Biochemist: The target is the XisI protein from Cyanophyceae, with this sequence: MDTQLKYQGIIKTVLQNHANYRATLPDGYTSQVIFDDERGHYLVLDFGWSGNKYLHATPIHLSLVVDKVWIQCDETEEGIATDLMEAGIPKEDIVLGFRYPKIRKYTGFAVAAPVPPFLDLAPSSIPIVTTIGLKLKHRLQL

The starting binder is: MKIIEALDLSQFKNGARQFLIEDDDGKFRTIILFPSGKKKIVRIKSKEALARYLTRGQADTYKETNSEEVID

Predicted complex (target, then binder):
């Protein structure tokens, strides 16, 4: 079985389940999935009106990069990583992409490729981003 | 103290900012700042609690509050 195909299937099932659950919430927002197998991006989108309040958000964003699942955004309570593991993706193939690379070692999930040198930057640097987050931004701009 | 991680959660309903801080004694805490000026502080007492905290999603940042809690 191709690992990429297996993980794509797991991701789609997990995200569809989340979108279905979110659609049952009484706040009235639309919740839909967007899957791009070619670029390896998988999203849940929430948008619309609830009363006089407008929402546009991406509560869940996963990317599949070289047989690892990157969690780029995770607005779930217990963590989407738990759902991925229960569905059969091993911890060593899951990266908490929204966590600062230096602290990923405390999670028990994958750390990914070598940590970028920006870890030596001053702690007060406001726009510190991971190398993976930068790659994601480029892909989404296509 | 040292800011280890800064997250901009502005796409979420409350527009929060979240900071993971390592204090001078080596312990961690998280500060979540809401646009209203309210803040939530989570003090993390153990490595096991840190791992559990870091595995969680960002749902807590939606619930605007002015609070302090300790996890172990």
């Amino acid at each position: 079985m191709d690992t990429q195909l297996k993980y794509q299937g797991i991701i789609k099932t997990v995200l569809q389940n989340h979108a279905n659950y979110r659609a049952t919430l009484p706040d009235g927002y639309t919740s839909q999935v967007i899957f791009d197998d070619e670029r390896g991006h998988y999203l849940v989108l929430d948008f619309g009106w609830s009363g006089n309040k407008y929402l546009h958000a991406t509560p869940i964003h996963l990317s599949l990069v070289v047989d690892k699942v990157w969690i780029q955004c995770d607005e779930t309570e217990e963590g989407i990583a738990t759902d991925l593991m229960e569905a059969g993706i091993p911890k060593e193939d899951i990266v908490l992409g929204f966590r600062y690379p230096k602290i990923r070692k405390y999670t028990g999930f994958a750390v990914a490729a070598p940590v970028p040198p920006f870890l030596d930057l001053a702690p007060s640097s406001i726009p510190i981003v991971t190398t993976i987050g930068l790659k994601l931004k480029h892909r989404l701009q296509l | 103290m040292k800011i280890i991680e800064a997250l901009d959660l502005s796409q979420f309903k409350n527009g929060a900012r979240q900071f993971l801080i390592e204090d001078d004694d080596g312990k961690f805490r998280t500060i979540i700042l809401f646009p209203s000026g309210k803040k939530k502080i989570v003090r993390i007492k153990s490595k096991e609690a840190l791992a559990r905290y870091l595995t969680r999603g960002q749902a807590d940042t939606y619930k605007e509050t002015n609070s302090e809690e300790v996890i172990d």

Structural biologist: Every structure and outcome we discuss is a computed prediction, plausible but unconfirmed by measurement.

Biochemist: Round one makes Leu54Lys and Arg56Met in the binder. What happens?

Structural biologist: Predicted affinity decreases sharply, so the starting design stays. Leu54, in the binder's helix, rests against target Arg99, Ile103 and Thr107, while loop residue Arg56 only grazes the target. The variant cannot be placed reliably, so its contacts are unknown, but a charged lysine probably suits that largely nonpolar spot poorly.

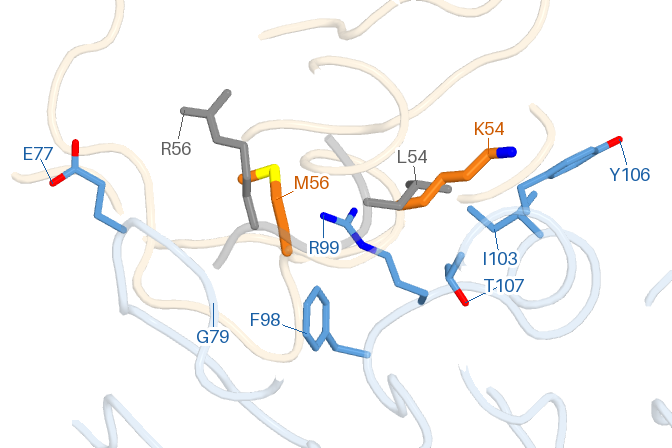
Leu54Lys and Arg56Met overlaid on the earlier pose near target Arg99, Ile103 and Thr107, with old side chains gray, new ones orange and target residues blue. Only one of the repeated predictions is pictured each time, with dashes for its possible hydrogen bonds; only those that persist from model to model count as bonds in the text.

Biochemist: What about Ile3Thr?

Structural biologist: It is predicted to improve binding and is kept. Neither side chain at this loop position holds a steady target contact. The pose shifts, bringing binder Leu9 against target Tyr100 and binder Leu54 against target Tyr106, while binder Glu5 loses its salt bridge to target Arg99. The benefit seems indirect.

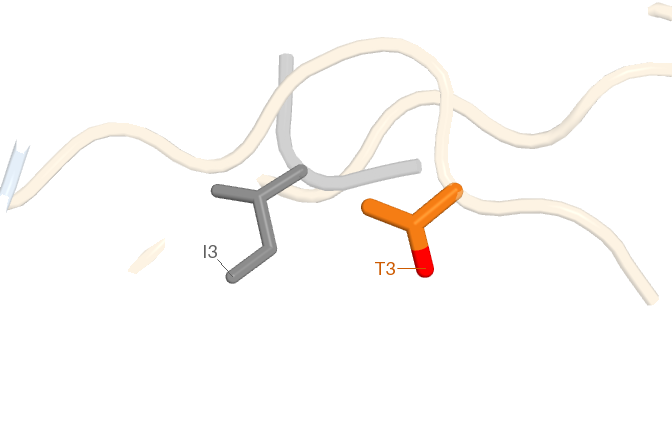
Ile3Thr, with the old binder overlaid on the new pose and no target residue near enough to draw.

Biochemist: And Asp8Leu, Gln58His and Tyr62Arg together?

Structural biologist: They come out far behind in the prediction. On the binder's first strand, position 8 trades target Ile132 for Tyr100. In the loop after the helix, Gln58 makes backbone hydrogen bonds with target Asp74 and Thr76, and histidine loses the latter. Binder Tyr62 lies against target Glu75, whereas arginine ends up near target Arg22, where like charges may repel.

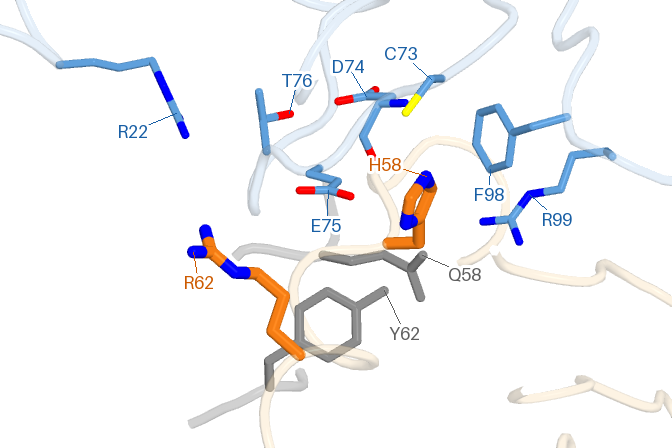
Gln58His and Tyr62Arg beside target Arg22, Asp74, Glu75 and Thr76.

Biochemist: How do Phe19Tyr and Arg56Lys fare?

Structural biologist: Predicted binding is essentially unchanged, and neither is kept. Position 19, on the binder's second strand, has no lasting contact either way. Lys56 preserves the positive charge and the backbone hydrogen bond to target Arg99 while adding contact with target Glu78, which may explain the tolerance.

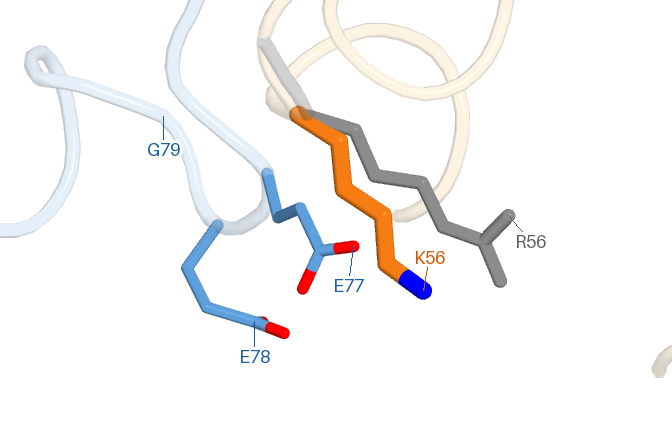
Arg56Lys near target Glu77, Glu78 and Gly79.

Biochemist: Round five pairs Lys13Ser with Gly57Ala.

Structural biologist: The calculation strongly disfavors this pair of loop substitutions. Binder Lys13 loses its salt bridge to target Glu75, and position 57 its backbone bond to target Glu77. As the pose moves, neighboring Gln58 loses its backbone pairing too. Glycine may permit a loop shape that even a methyl group hinders.

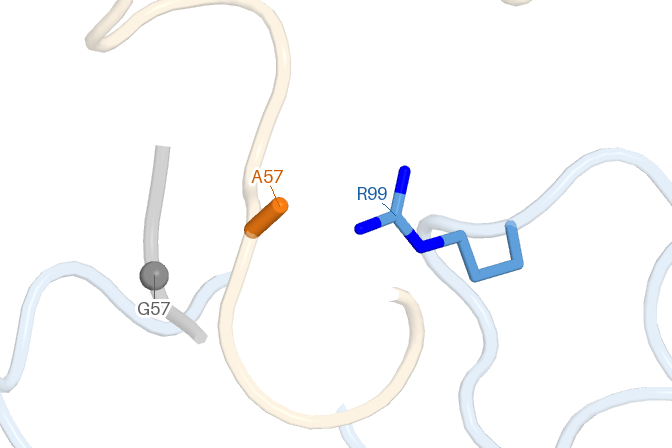
Gly57Ala near target Arg99, with the old binder overlaid on the new pose.

Biochemist: What do Leu9Gln and Thr61Glu do?

Structural biologist: Predicted affinity increases, and both join Thr3 in the best design so far. Binder Leu9 leans on target Tyr100 and Ile103, whereas glutamine only brushes Tyr100. In the binder's loop, however, Glu61 forms a salt bridge with target Arg99, where threonine has no steady partner. That charge pair plausibly outweighs the lost packing.

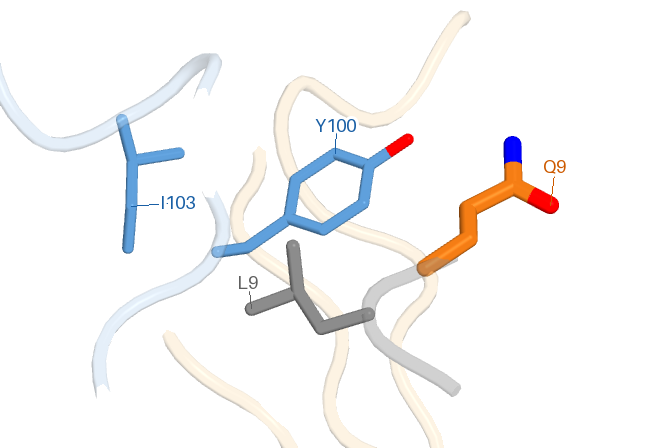
Leu9Gln beside target Tyr100 and Ile103.

Biochemist: Next come Glu22Asp, Leu54Ala and Ala59Ser.

Structural biologist: Predicted binding is greatly reduced. Binder Ala54 keeps its backbone bond and its contact with target Thr107, but no longer packs against target Arg99, Ile103 or Tyr106. Binder Asp22 loses a glancing contact with target Tyr106, and Ser59 loses target Glu77. Removing leucine's bulk is a likely cause, though it isn't isolated.

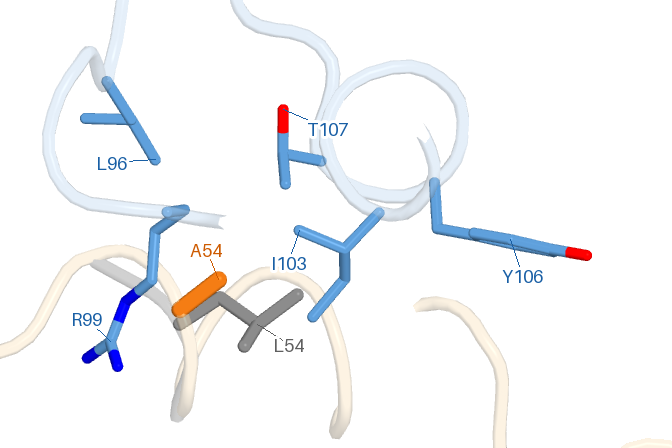
Leu54Ala among target Arg99, Ile103, Tyr106 and Thr107.

Biochemist: And Asp8Glu?

Structural biologist: It is predicted to impair binding and is dropped. The longer side chain gains a salt bridge to target Arg99 and a hydrogen bond to the target's Tyr100 backbone. But the pose shifts, binder Glu61 loses its own bridge to that arginine, and binder Arg56 and Gly57 lose backbone bonds. The two glutamates may compete for one partner.

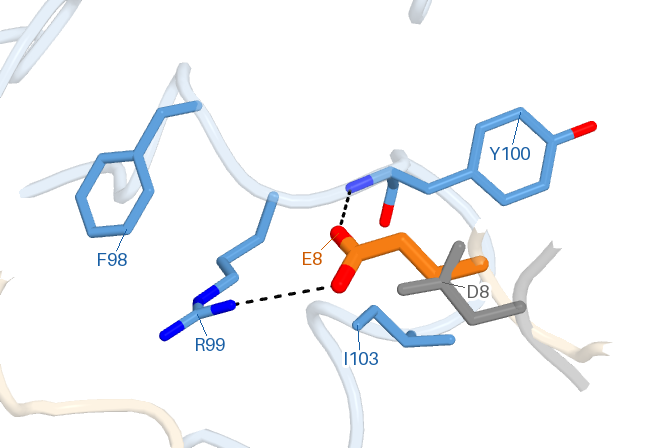
Asp8Glu near target Arg99, Tyr100 and Ile103.

Biochemist: Round nine combines Leu7Asn, Asp8Glu and Gln9Ala.

Structural biologist: This comes out ahead in the prediction, and all three first-strand substitutions carry forward. Position 7 moves from target Tyr106 to Lys102 and Ile103. Binder Ala9 pairs its backbone with target Tyr100 and touches Ile103, while binder Ser10 and Gln18 gain hydrogen bonds to target Arg99. Here Glu8 simply rests on target Tyr100, leaving the Glu61 bridge intact, so its effect appears to depend on its neighbors.

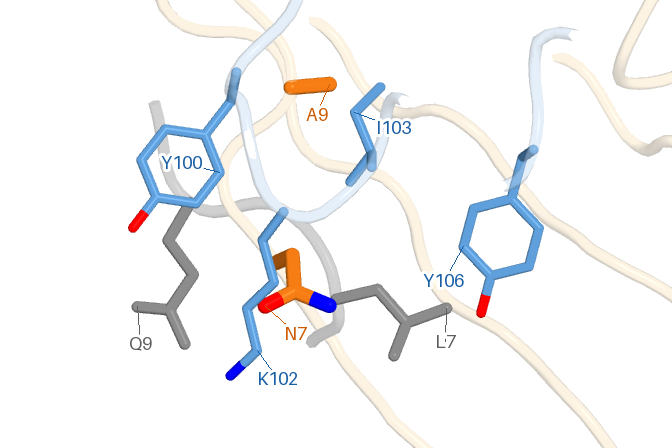
Leu7Asn and Gln9Ala beside target Tyr100, Lys102, Ile103 and Tyr106.

Biochemist: What follows from Gln58Met and Glu61Arg?

Structural biologist: Predicted affinity decreases steeply. Binder Met58 retains glutamine's backbone bonds and its contact with target Phe98. Arg61, though, gives up the salt bridge to target Arg99, and binder Ser10 loses its bond there too. Reversing the charge looks the likelier cause.

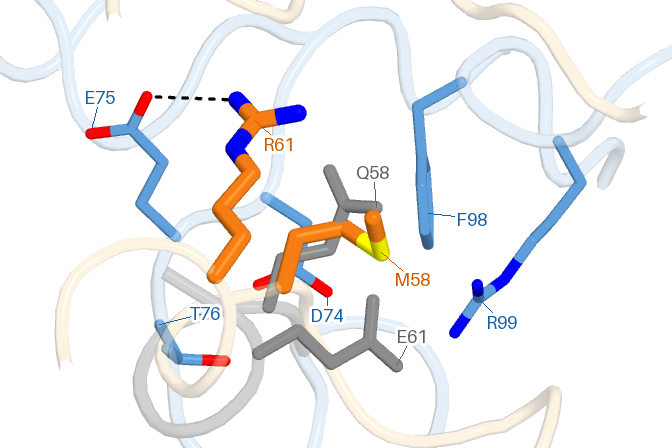
Gln58Met and Glu61Arg near target Asp74, Thr76, Phe98 and Arg99.

Biochemist: How about Leu20Val?

Structural biologist: It comes out about level in the prediction, so leucine stays. Both side chains reach target Ile103 and Tyr106 from the binder's second strand, suggesting that a smaller hydrophobic group suffices. New contacts elsewhere, including a salt bridge from binder Glu5 to target Lys105, bring no clear advantage.

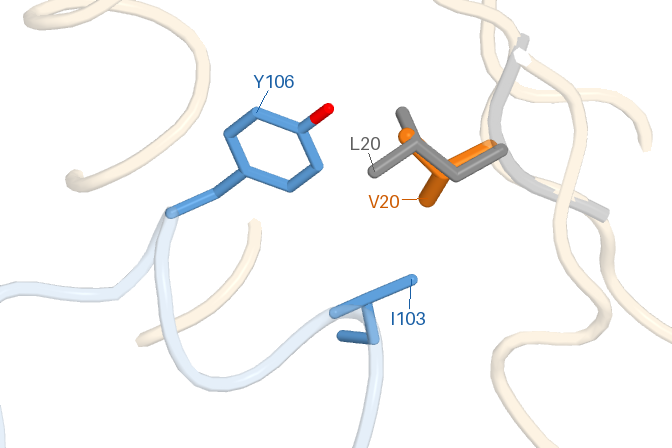
Leu20Val beside target Ile103 and Tyr106, with the old binder overlaid on the new pose.

Biochemist: And Ala9Val, Leu20Val and Gly57Arg?

Structural biologist: They are heavily disfavored by the calculation. Binder Arg57 gains a salt bridge to target Glu75, but positions 9, 57 and 58 all lose their backbone pairing with the target. Since Val20 is tolerated alone, extra bulk at 9 or 57 probably displaces the binder.

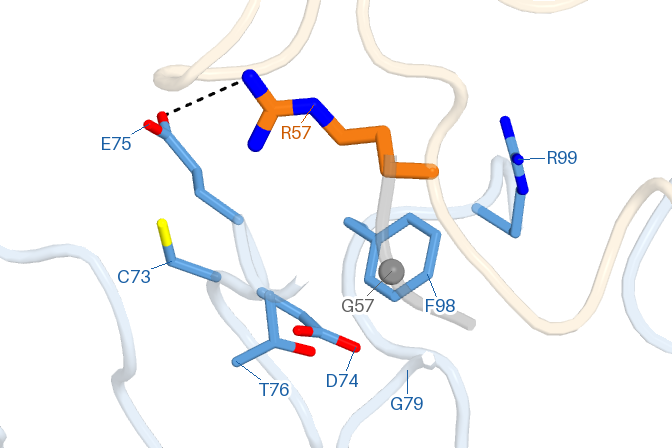
Gly57Arg near target Asp74, Glu75, Thr76 and Phe98.

Biochemist: Round thirteen brings Leu50Glu and Tyr62Ile.

Structural biologist: Predicted binding is much reduced. Leu50, in the binder's helix, sits against target Tyr106, which glutamate scarcely reaches. Binder Ile62 loses tyrosine's packing and hydrogen bond with target Glu75, having neither the ring nor the hydroxyl. Either loss could matter.

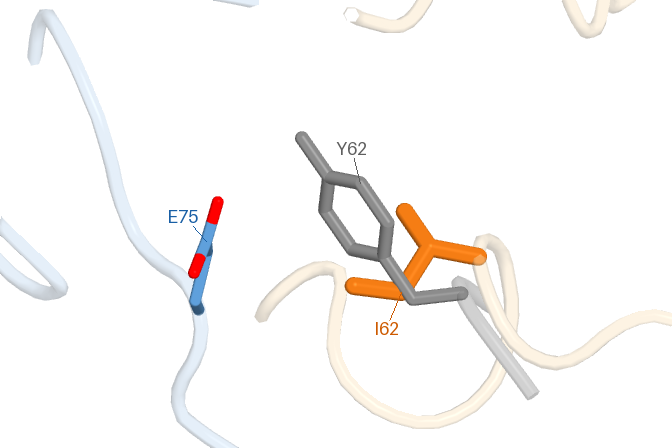
Tyr62Ile beside target Glu75.

Biochemist: What of Tyr53Phe, Arg56Met and Glu61Ile?

Structural biologist: They come out behind in the prediction. Binder position 53 only skims target Arg99 with either ring. Met56 loses the backbone bond to that arginine and Ile61 the salt bridge, again suggesting that its polar partners matter.

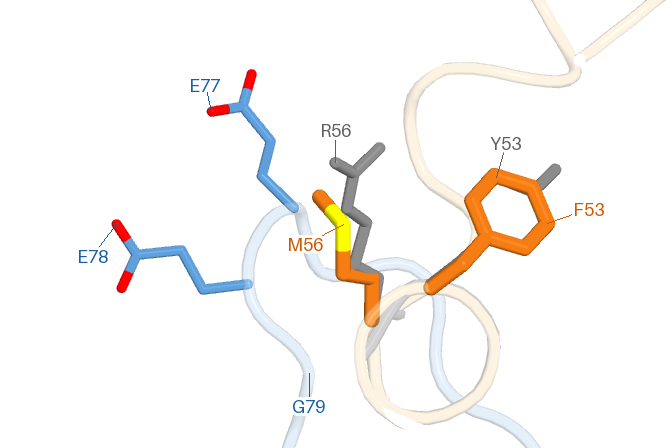
Arg56Met and Tyr53Phe with target Glu77, Glu78 and Gly79.

Biochemist: And Lys13Ser by itself?

Structural biologist: Predicted affinity decreases. Short, uncharged serine cannot replace the salt bridge to target Glu75, and no other contact changes. That supports a role for the bridge, and suggests that Gly57Ala added to the larger drop in round five, albeit on an earlier design.

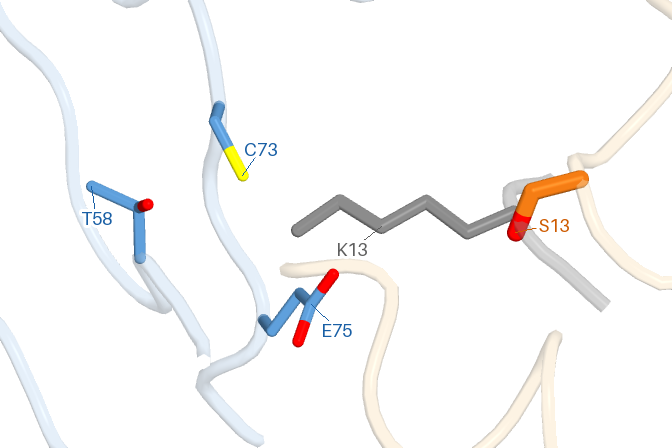
Lys13Ser near target Thr58, Cys73 and Glu75.

Biochemist: How do Glu5Gln, Leu20Met and Glu61Leu compare?

Structural biologist: They are predicted to impair binding severely. Binder Gln5 exchanges a salt bridge to target Lys102 for packing against Tyr100 and Ile103. Met20 loses target Tyr106, Leu61 loses target Arg99, and binder Ala9 loses its backbone pairing. A new bridge from binder Lys63 to target Glu77 apparently cannot compensate.

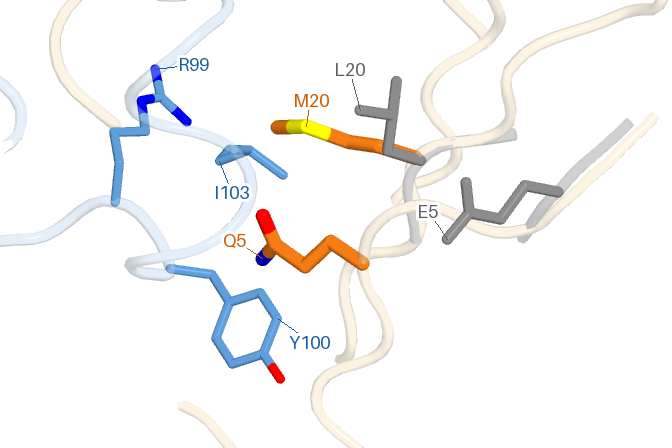
Glu5Gln and Leu20Met near target Arg99, Tyr100 and Ile103, with the old binder overlaid on the new pose.

Biochemist: What about Lys13Glu with Ala59Pro?

Structural biologist: The pair falls far behind in the prediction. Binder Glu13 loses the bridge to target Glu75, whose charge it now shares. Binder Ala59 pairs its backbone with target Thr76, whereas proline, rigid and lacking an amide hydrogen, makes only faint contact. The pose shifts, and binder Ala9 and Ser10 lose their hydrogen bonds as well.

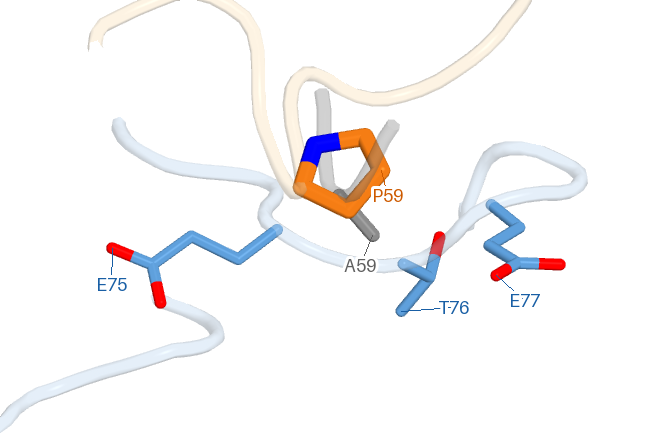
Ala59Pro beside target Glu75, Thr76 and Glu77.

Biochemist: Which design is best overall?

Structural biologist: The one from round nine, which differs from the start by Ile3Thr, Leu7Asn, Asp8Glu, Leu9Ala and Thr61Glu. Its predicted binding is greatly improved, and its interface is modelled with confidence. Its sequence is: MKTIEANEASQFKNGARQFLIEDDDGKFRTIILFPSGKKKIVRIKSKEALARYLTRGQADEYKETNSEEVID

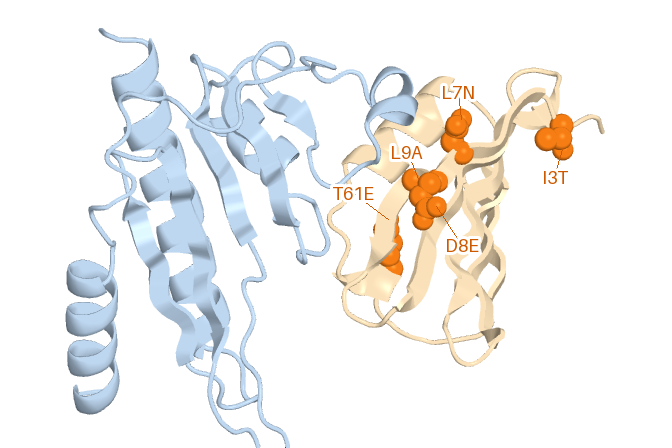
The final complex, with the target pale blue, the binder pale orange and side chains that differ from the start as orange spheres.

Biochemist: So what does this target want from a binder?

Structural biologist: The predictions favor hydrophobic cover for the target helix around Ile103 and Tyr106, supplied by binder Leu20, Phe28, Leu50 and Leu54, with valine tolerated at 20. They also favor backbone pairing, both from binder Ala9 to target Tyr100 and from binder Gly57, Gln58 and Ala59 to target Asp74, Thr76 and Glu77. Glycine at 57 and alanine at 9 and 59 seem to suit that close approach.

Around these, they favor complementary polar groups. Target Arg99 takes an acid at binder position 61 and hydrogen bonds from Ser10 and Gln18, while target Glu75 takes binder Lys13 and Tyr62.

They disfavor variants that shrink or charge the helix leucines, enlarge Gly57, put proline at 59 or remove the charges at 13 and 61, though most of that evidence comes from combined substitutions. A new salt bridge is also a poor trade in these predictions when it comes at the cost of backbone pairing.